# Shaping a nanobody against a terminase small subunit

The target is the terminase small subunit from an unclassified member of the Schitoviridae: MSEVITEPTRIEQMERSLENAKQAALDLQAFERLMANRDFRDIVLNKFMVTECARYAQQSGNVMLTEQQRADALCMAQAAGHLKSFLHVYSTQLATKAGSVEGLETDLEQMRQEESEEQEG

The starting binder is a 120-residue nanobody (VHH): QVQLQESGGGLVQAGGSLRLSCAASGRTDDLITMAWFRQTPGKEREFVAAILLQLGTTLYADSVKGRLTISRGNAKNTVSLQMNVLKPDDTAVYYCAARVPGEELRYQYWGQGTQVTVSS

This is the structural model for those sequences.
Amino acid sequence: MSEVITEPTRIEQMERSLENAKQAALDLQAFERLMANRDFRDIVLNKFMVTECARYAQQSGNVMLTEQQRADALCMAQAAGHLKSFLHVYSTQLATKAGSVEGLETDLEQMRQEESEEQEG
Amino acid sequence: QVQLQESGGGLVQAGGSLRLSCAASGRTDDLITMAWFRQTPGKEREFVAAILLQLGTTLYADSVKGRLTISRGNAKNTVSLQMNVLKPDDTAVYYCAARVPGEELRYQYWGQGTQVTVSS
Repeated sequence: MSEVITEPTRIEQMERSLENAKQAALDLQAFERLMANRDFRDIVLNKFMVTECARYAQQSGNVMLTEQQRADALCMAQAAGHLKSFLHVYSTQLATKAGSVEGLETDLEQMRQEESEEQEG
Repeated sequence: QVQLQESGGGLVQAGGSLRLSCAASGRTDDLITMAWFRQTPGKEREFVAAILLQLGTTLYADSVKGRLTISRGNAKNTVSLQMNVLKPDDTAVYYCAARVPGEELRYQYWGQGTQVTVSS
């Protein structure tokens, strides 16, 4: 029997959306373990993103340095900002998708019930 | 192991404001997320807002966006819920909740609740 490739149904599309949301929930659990790790908090969230960021920002305005040294310092300070932005965006995306699991399960159950009733009718 | 203490509830007229506060104590080193839920009699608890303590990332229920703001407090492991432009529909018992990492994204710790009543 040959396999037929067809467009996903409404239910199959919802099932894929639910699978993606459940994967986001697993990823959020891993993210939360990382954020709870004391070494990550101390080294990345505090040392790099606060203490070293401030030091590099001061160096970027130090007139005793060369122009290239000041530019490099500015790039290092900005790296802390970019990492913080990534962590914020990523955590927001994960939390939003993971928060949709219950609603998607409810919607999928309703769609399956409605489709069953239409086919029996 | 973690105790949550809520404060700030009360009676307010529609259009008014309240600020709820919740402080976590006990074994708080692993706390990741704190949240507010609310419940009216005869209904299930409804999610209101959550905050990831380390980054300040916030999430809101659609019904409260723009009116309620969750934020970290000045003290470690303290959160606030600023409630503005309150409506009678906001009347509920408001619960603070907290989560540590685990196999599920459930809140393991809950406060006793504080009543918010919005009169018309």

Residues are numbered sequentially along each chain, not by an antibody scheme. Every structure here is computed, and every binding verdict is a prediction drawn from the modelled interface, not a measurement.

The site is largely helical. One stretch of the target offers hydrophobic Ala25, Leu28, Phe31, Met35 and Ala36 among polar Gln29, Glu32, Arg33 and Arg41. All three of the nanobody's binding loops (CDRs) meet this stretch, and CDR2 also reaches a second one around target His88.

Each trial is compared with the parent, the best design up to that point.

## 1. R99H

Taken alone, the R99H variant is predicted to bind far less tightly than the parent. Binder Arg99, in CDR3, forms a salt bridge with target Glu32, whereas the histidine variant cannot be placed reliably. Histidine is shorter and mostly uncharged, so it probably cannot maintain the bridge. Arg99 stays.

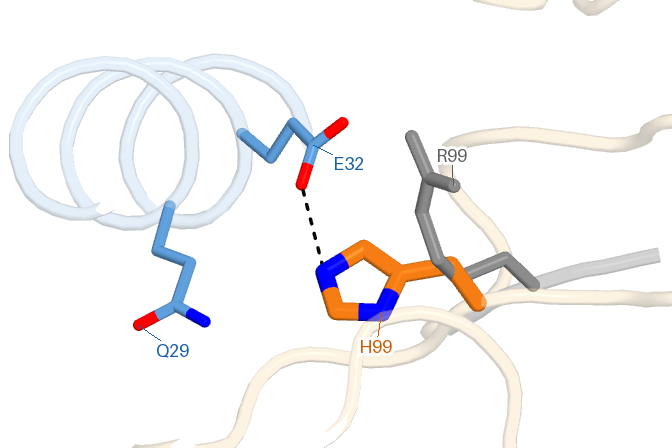
R99H beside target Gln29 and Glu32, with the old side chain gray, the new one orange and target residues blue. Only one of the repeated predictions is pictured each time, with dashes for its possible hydrogen bonds; only those that persist from model to model count as bonds in the text.

## 2. G102L

Relative to the parent, G102L is expected to bind much worse. Gly102 in CDR3 only grazes target Gln29, yet with leucine the complex becomes uncertain. No lost contact explains this, though a bulky hydrophobic side chain may be hard for the loop to accommodate. The swap is dropped.

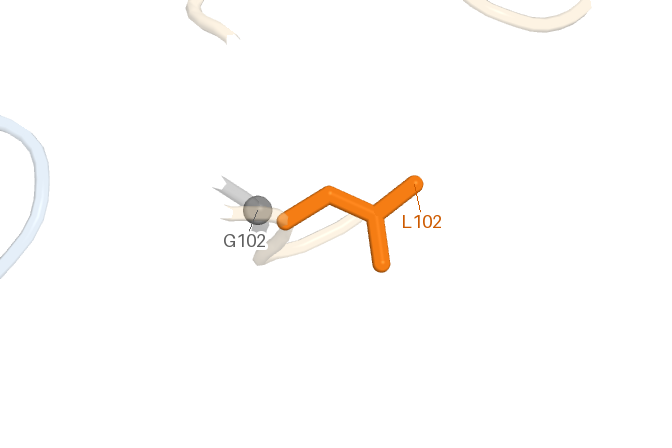
G102L laid onto the parent's pose, with no target residue near enough to draw.

## 3. G102D

Once G102D is introduced, the binder's predicted affinity stays about the same. Aspartate, like glycine, just brushes target Gln29. This CDR3 position evidently accepts a short, polar side chain without gaining anything from it. The parent keeps glycine.

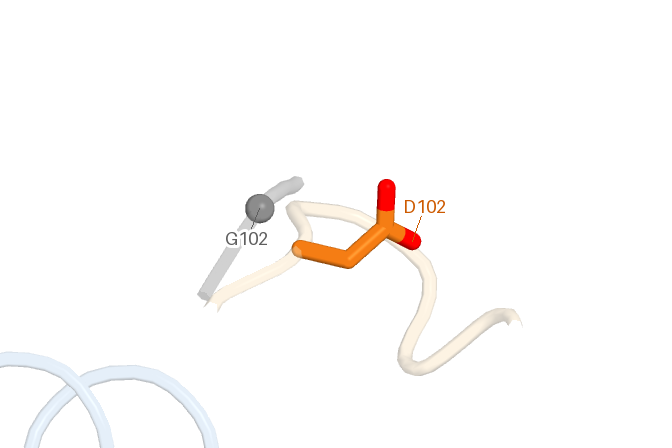
G102D, with no target residue within drawing range.

## 4. L105I

For the modelled complex, L105I is a strongly affinity-reducing change. Leu105 in CDR3 nestles against target Ala25, Leu28 and Gln29, but the isoleucine variant finds no dependable fit. The two side chains match in size and are both hydrophobic, so shape is the likely issue: isoleucine branches closer to the backbone. Leu105 is retained.

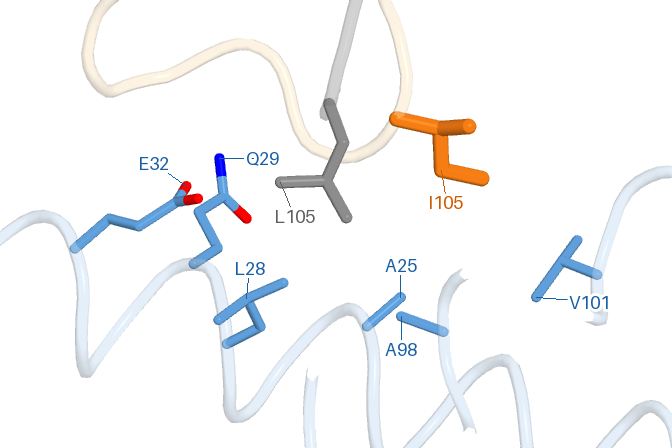
L105I among target Ala25, Leu28, Gln29, Glu32, Ala98 and Val101.

## 5. T57R

For T57R, the computed verdict is a severely impaired binder. Thr57 in CDR2 hydrogen-bonds to target His88 and Ser91 and rests against Ser91 and Thr92. The variant's placement is too uncertain to assign contacts. A long, positively charged side chain may be unwelcome on a helix bearing target Lys84 and His88. The parent stands.

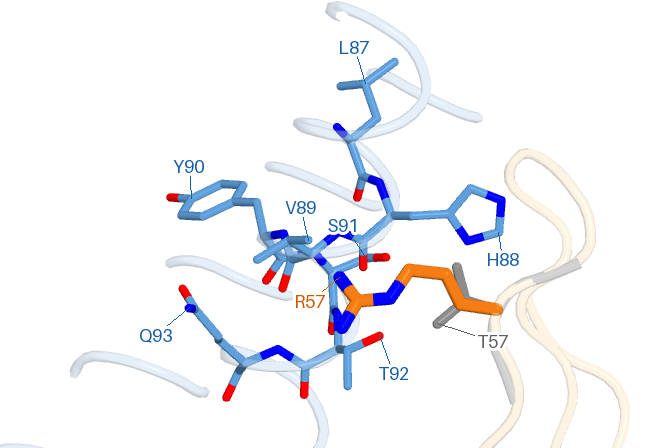
R57 of the T57R variant laid onto the parent's pose, with target Leu87, His88, Val89, Tyr90, Ser91, Thr92 and Gln93.

## 6. L52D

On its own, L52D is predicted to leave the binder holding the target far less tightly. Leu52 in CDR2 lies at the edge of contact with target Phe31 and Ser91, and no trustworthy arrangement emerges with aspartate. Even a lightly engaged position can be shielded from water, and burying a charge beside an aromatic ring would be costly. Leucine stays.

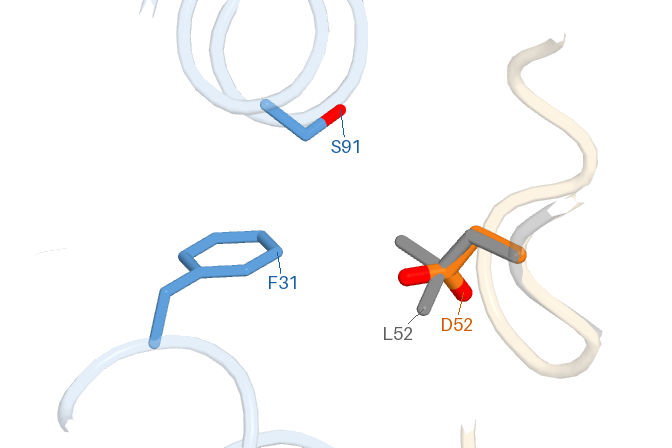
L52D laid onto the parent's pose, near target Phe31 and Ser91.

## 7. D30T

Compared with the parent, D30T binds much worse in the prediction. Asp30 in CDR1 makes only glancing contact with target Ala36, and the threonine variant has no well-defined binding mode. The contacts do not explain so large a loss; threonine's branching near the backbone might disturb the loop. The swap is not kept.

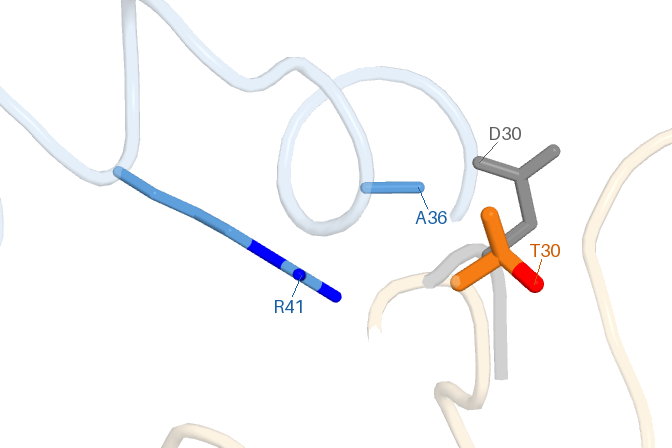
D30T with target Ala36 and Arg41.

## 8. E104W

With E104W in place, the nanobody is expected to become a far weaker binder. Glu104 in CDR3 scarcely meets target Gln29, and the tryptophan variant cannot be positioned with confidence. Crowding by the large ring or loss of the charge could be responsible, but the contacts do not say. Glu104 remains.

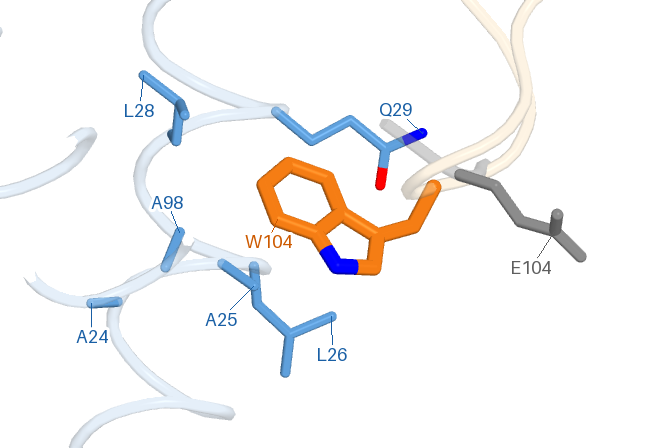
E104W with target Ala24, Ala25, Leu26, Leu28, Gln29 and Ala98.

## 9. D29E

In the computed complex, D29E is an affinity-reducing change. Binder Asp29, in CDR1, is linked to target Arg41 by a backbone hydrogen bond, while the glutamate variant yields no reliable geometry. The charge is conserved, which suggests that the extra methylene suits this part of the loop less well. Asp29 is kept.

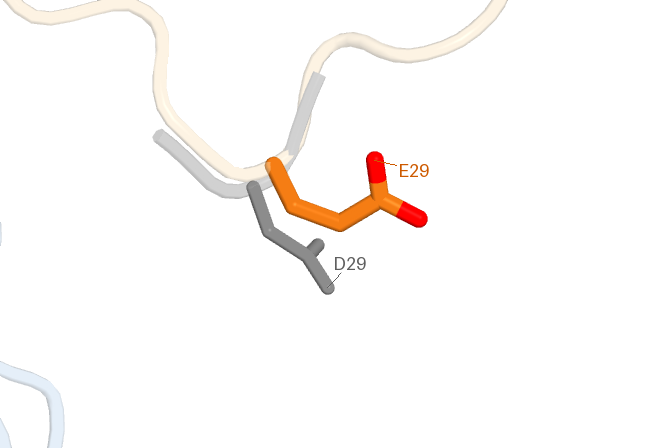
D29E, with no target residue close enough to appear.

## 10. Q54N and L105Y

For Q54N with L105Y, the predicted verdict is a greatly impaired binder. Gln54 in CDR2 lies against target Met35 and Arg41, and Leu105 in CDR3 against target Ala25, Leu28 and Gln29. The double variant has no convincing placement. Asparagine may fall short, or tyrosine may be too large, but neither swap can be blamed individually. Both are discarded.

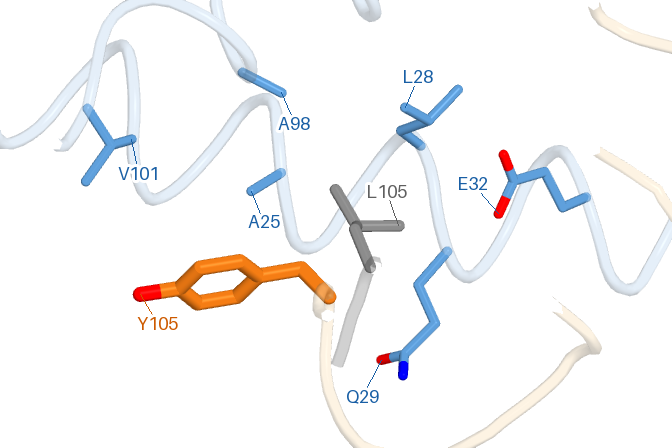
L105Y among target Ala25, Leu28, Gln29, Glu32, Ala98 and Val101.

## 11. L59F

Taken alone, L59F is expected to bind less tightly than the parent. Leu59 in CDR2 contacts target Ala95, and phenylalanine reaches target Thr92 as well. However, binder Thr57 loses its hydrogen bond to target Ser91 and its packing against Ser91 and Thr92. The ring appears to gain ground at its neighbour's expense, so Leu59 stays.

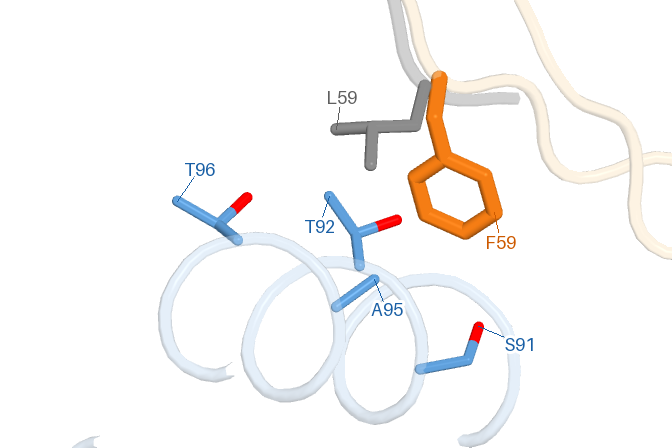
L59F beside target Ser91, Thr92, Ala95 and Thr96.

## 12. T57F

Relative to the parent, T57F is predicted to bind better. This CDR2 position gives up its hydrogen bonds to target His88 and Ser91, and the new ring lies against target Lys84, Leu87 and His88. Its neighbours adjust: binder Leu55 trades target Phe31 for Leu45, and binder Leu59 loses target Ala95.

An aromatic face can cover a leucine, a histidine ring and the hydrocarbon stem of a lysine without bringing arginine's charge. That packing plausibly outweighs the lost hydrogen bonds. The T57F variant becomes the parent.

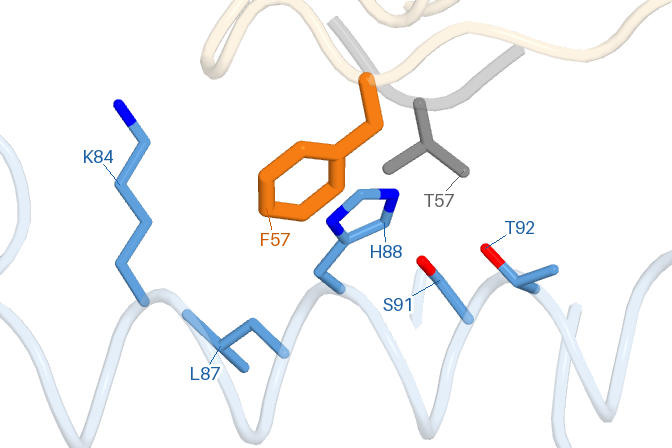
T57F with target Lys84, Leu87, His88, Ser91 and Thr92.

## 13. I32V

Once I32V is introduced, the nanobody becomes a tighter binder in the model. Binder Ile32, in CDR1, sits against target Glu32, Met35 and Ala36, and valine keeps the same partners. The contacts therefore do not explain the gain, although a side chain one carbon smaller may settle more comfortably. I32V joins T57F in the parent.

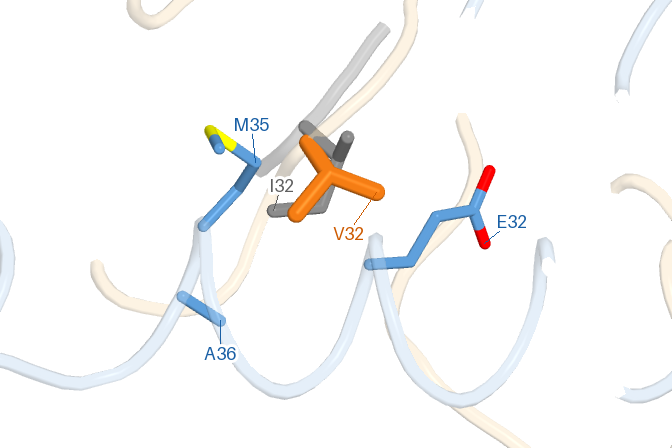
I32V against target Glu32, Met35 and Ala36.

## 14. G102S

For the modelled complex, G102S is roughly affinity-neutral. Serine skims target Gln29 just as glycine does. Together with the aspartate and leucine results, this suggests that small or short polar residues are tolerated at this CDR3 position but add little. Gly102 stays.

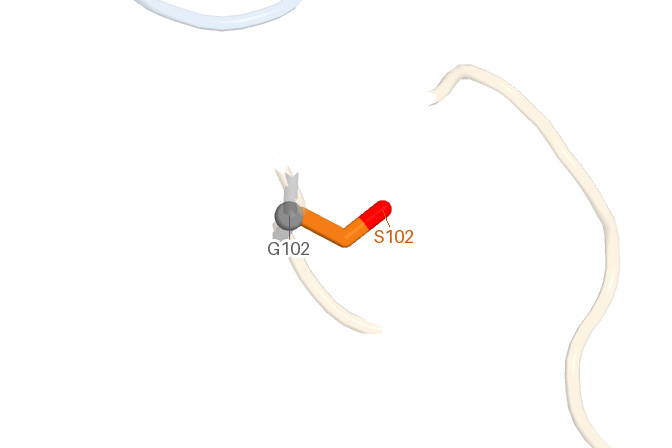
G102S, with no target residue near enough to show.

## 15. D30Q and T33V

For D30Q with T33V, the computed verdict is an improved binder. Both swaps lie in CDR1. Where Asp30 hardly reaches target Ala36, the longer Gln30 hydrogen-bonds to its backbone, and its amide can donate to a carbonyl as a carboxylate cannot. Binder Val33, like the threonine before it, has only marginal contact with target Glu32.

The new bond is a tempting explanation, but neither swap is tested alone. Both pass into the parent.

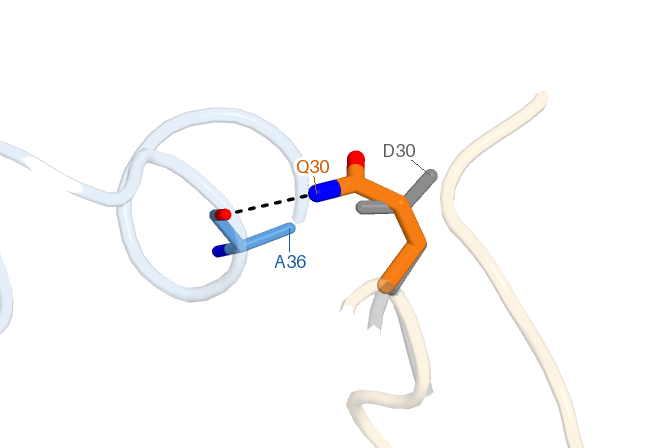
D30Q beside target Ala36.

## 16. R99L

By itself, R99L is predicted to bind far less tightly than the parent. The swap removes the CDR3 salt bridge to target Glu32 and leaves the binder's position unresolved. Leucine offers nothing to a carboxylate, and the gains in CDR1 and CDR2 apparently cannot compensate. Arg99 is retained.

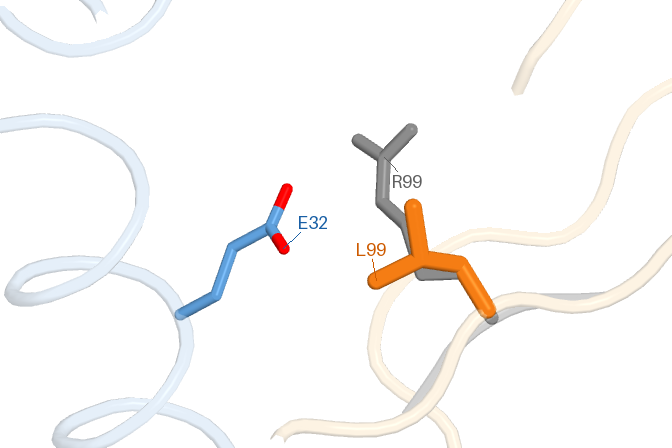
R99L laid onto the parent's pose, with target Glu32.

## 17. R99I

Against the parent, R99I is expected to bind much worse. Again target Glu32 loses its salt-bridge partner, and no credible complex results. Histidine, leucine and isoleucine differ in shape but all lack arginine's reach and dependable positive charge, which is probably what matters. The parent is unchanged.

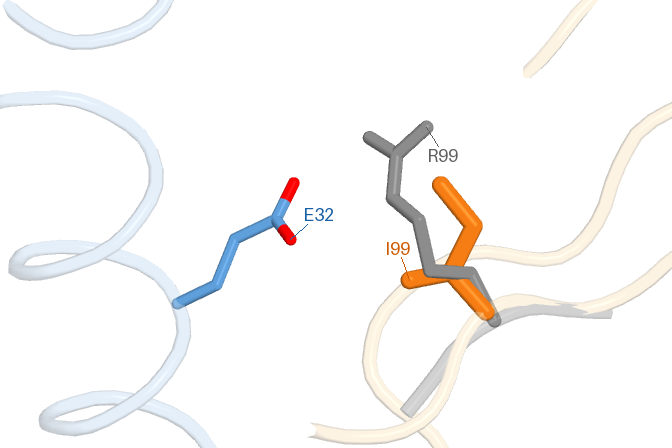
R99I laid onto the parent's pose, with target Glu32.

## 18. Q54L

Once Q54L is made, the nanobody is predicted to become a weaker binder. In this parent, Gln54 in CDR2 rests against target Met35, Arg41 and Leu45, and leucine touches the same residues. The contacts leave the loss unexplained, though a polar amide may be a better neighbour for charged Arg41. Gln54 stays.

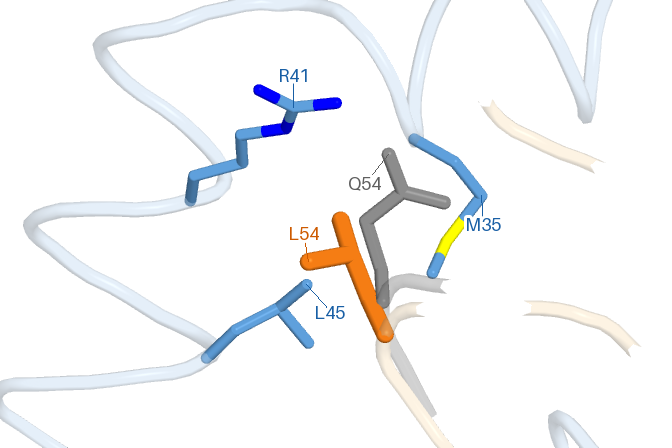
Q54L with target Met35, Arg41 and Leu45.

## The resulting design

The best design comes from trial 15 and carries D30Q, I32V, T33V and T57F. Its modelled interface is a confident one, and it is predicted to bind far better than the starting nanobody.

Final sequence: QVQLQESGGGLVQAGGSLRLSCAASGRTDQLVVMAWFRQTPGKEREFVAAILLQLGFTLYADSVKGRLTISRGNAKNTVSLQMNVLKPDDTAVYYCAARVPGEELRYQYWGQGTQVTVSS

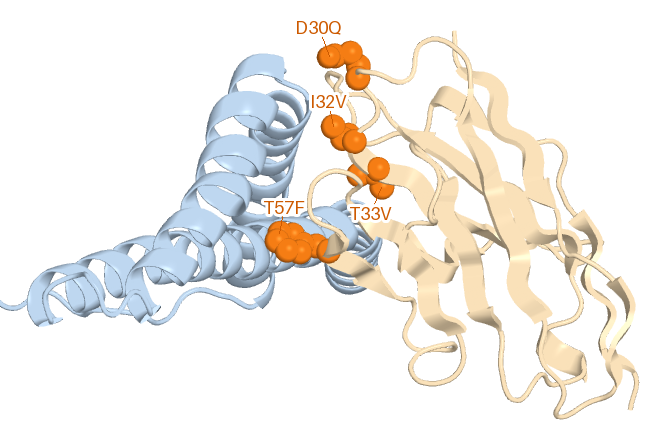
The whole final complex, with the target pale blue, the binder pale orange and the side chains that differ from the start as orange spheres.

## What this target wants from a binder

In CDR3, the predictions favor a long, positive Arg99 to pair with target Glu32, and leucine's particular shape at 105 against target Ala25, Leu28 and Gln29. Binder Pro101 covers target Glu32, Arg33 and Ala36, and binder Glu103 makes a backbone hydrogen bond with target Gln29, though neither position is varied here.

In CDR2, they favor aromatic Phe57 against target Lys84, Leu87 and His88, and polar Gln54 beside target Met35, Arg41 and Leu45. Hydrophobic support comes from binder Leu52, which in the final model rests on target Phe31 and Met35, and from binder Leu55 on target Leu45 and Leu87.

In CDR1, they favor Asp29 by target Arg41 and a compact Val32 over target Glu32, Met35 and Ala36. Binder Gln30 and Val33 are favored as a pair, with the glutamine reaching the backbone of target Ala36.

The predictions argue against removing the charge at binder position 99, introducing aspartate at 52 or arginine at 57, and placing larger hydrophobic residues at 59, 102 or 104. They also advise caution with swaps that look harmless: L105I and D29E are conservative, and D30T alters a residue that hardly meets the target, yet all three lower predicted affinity.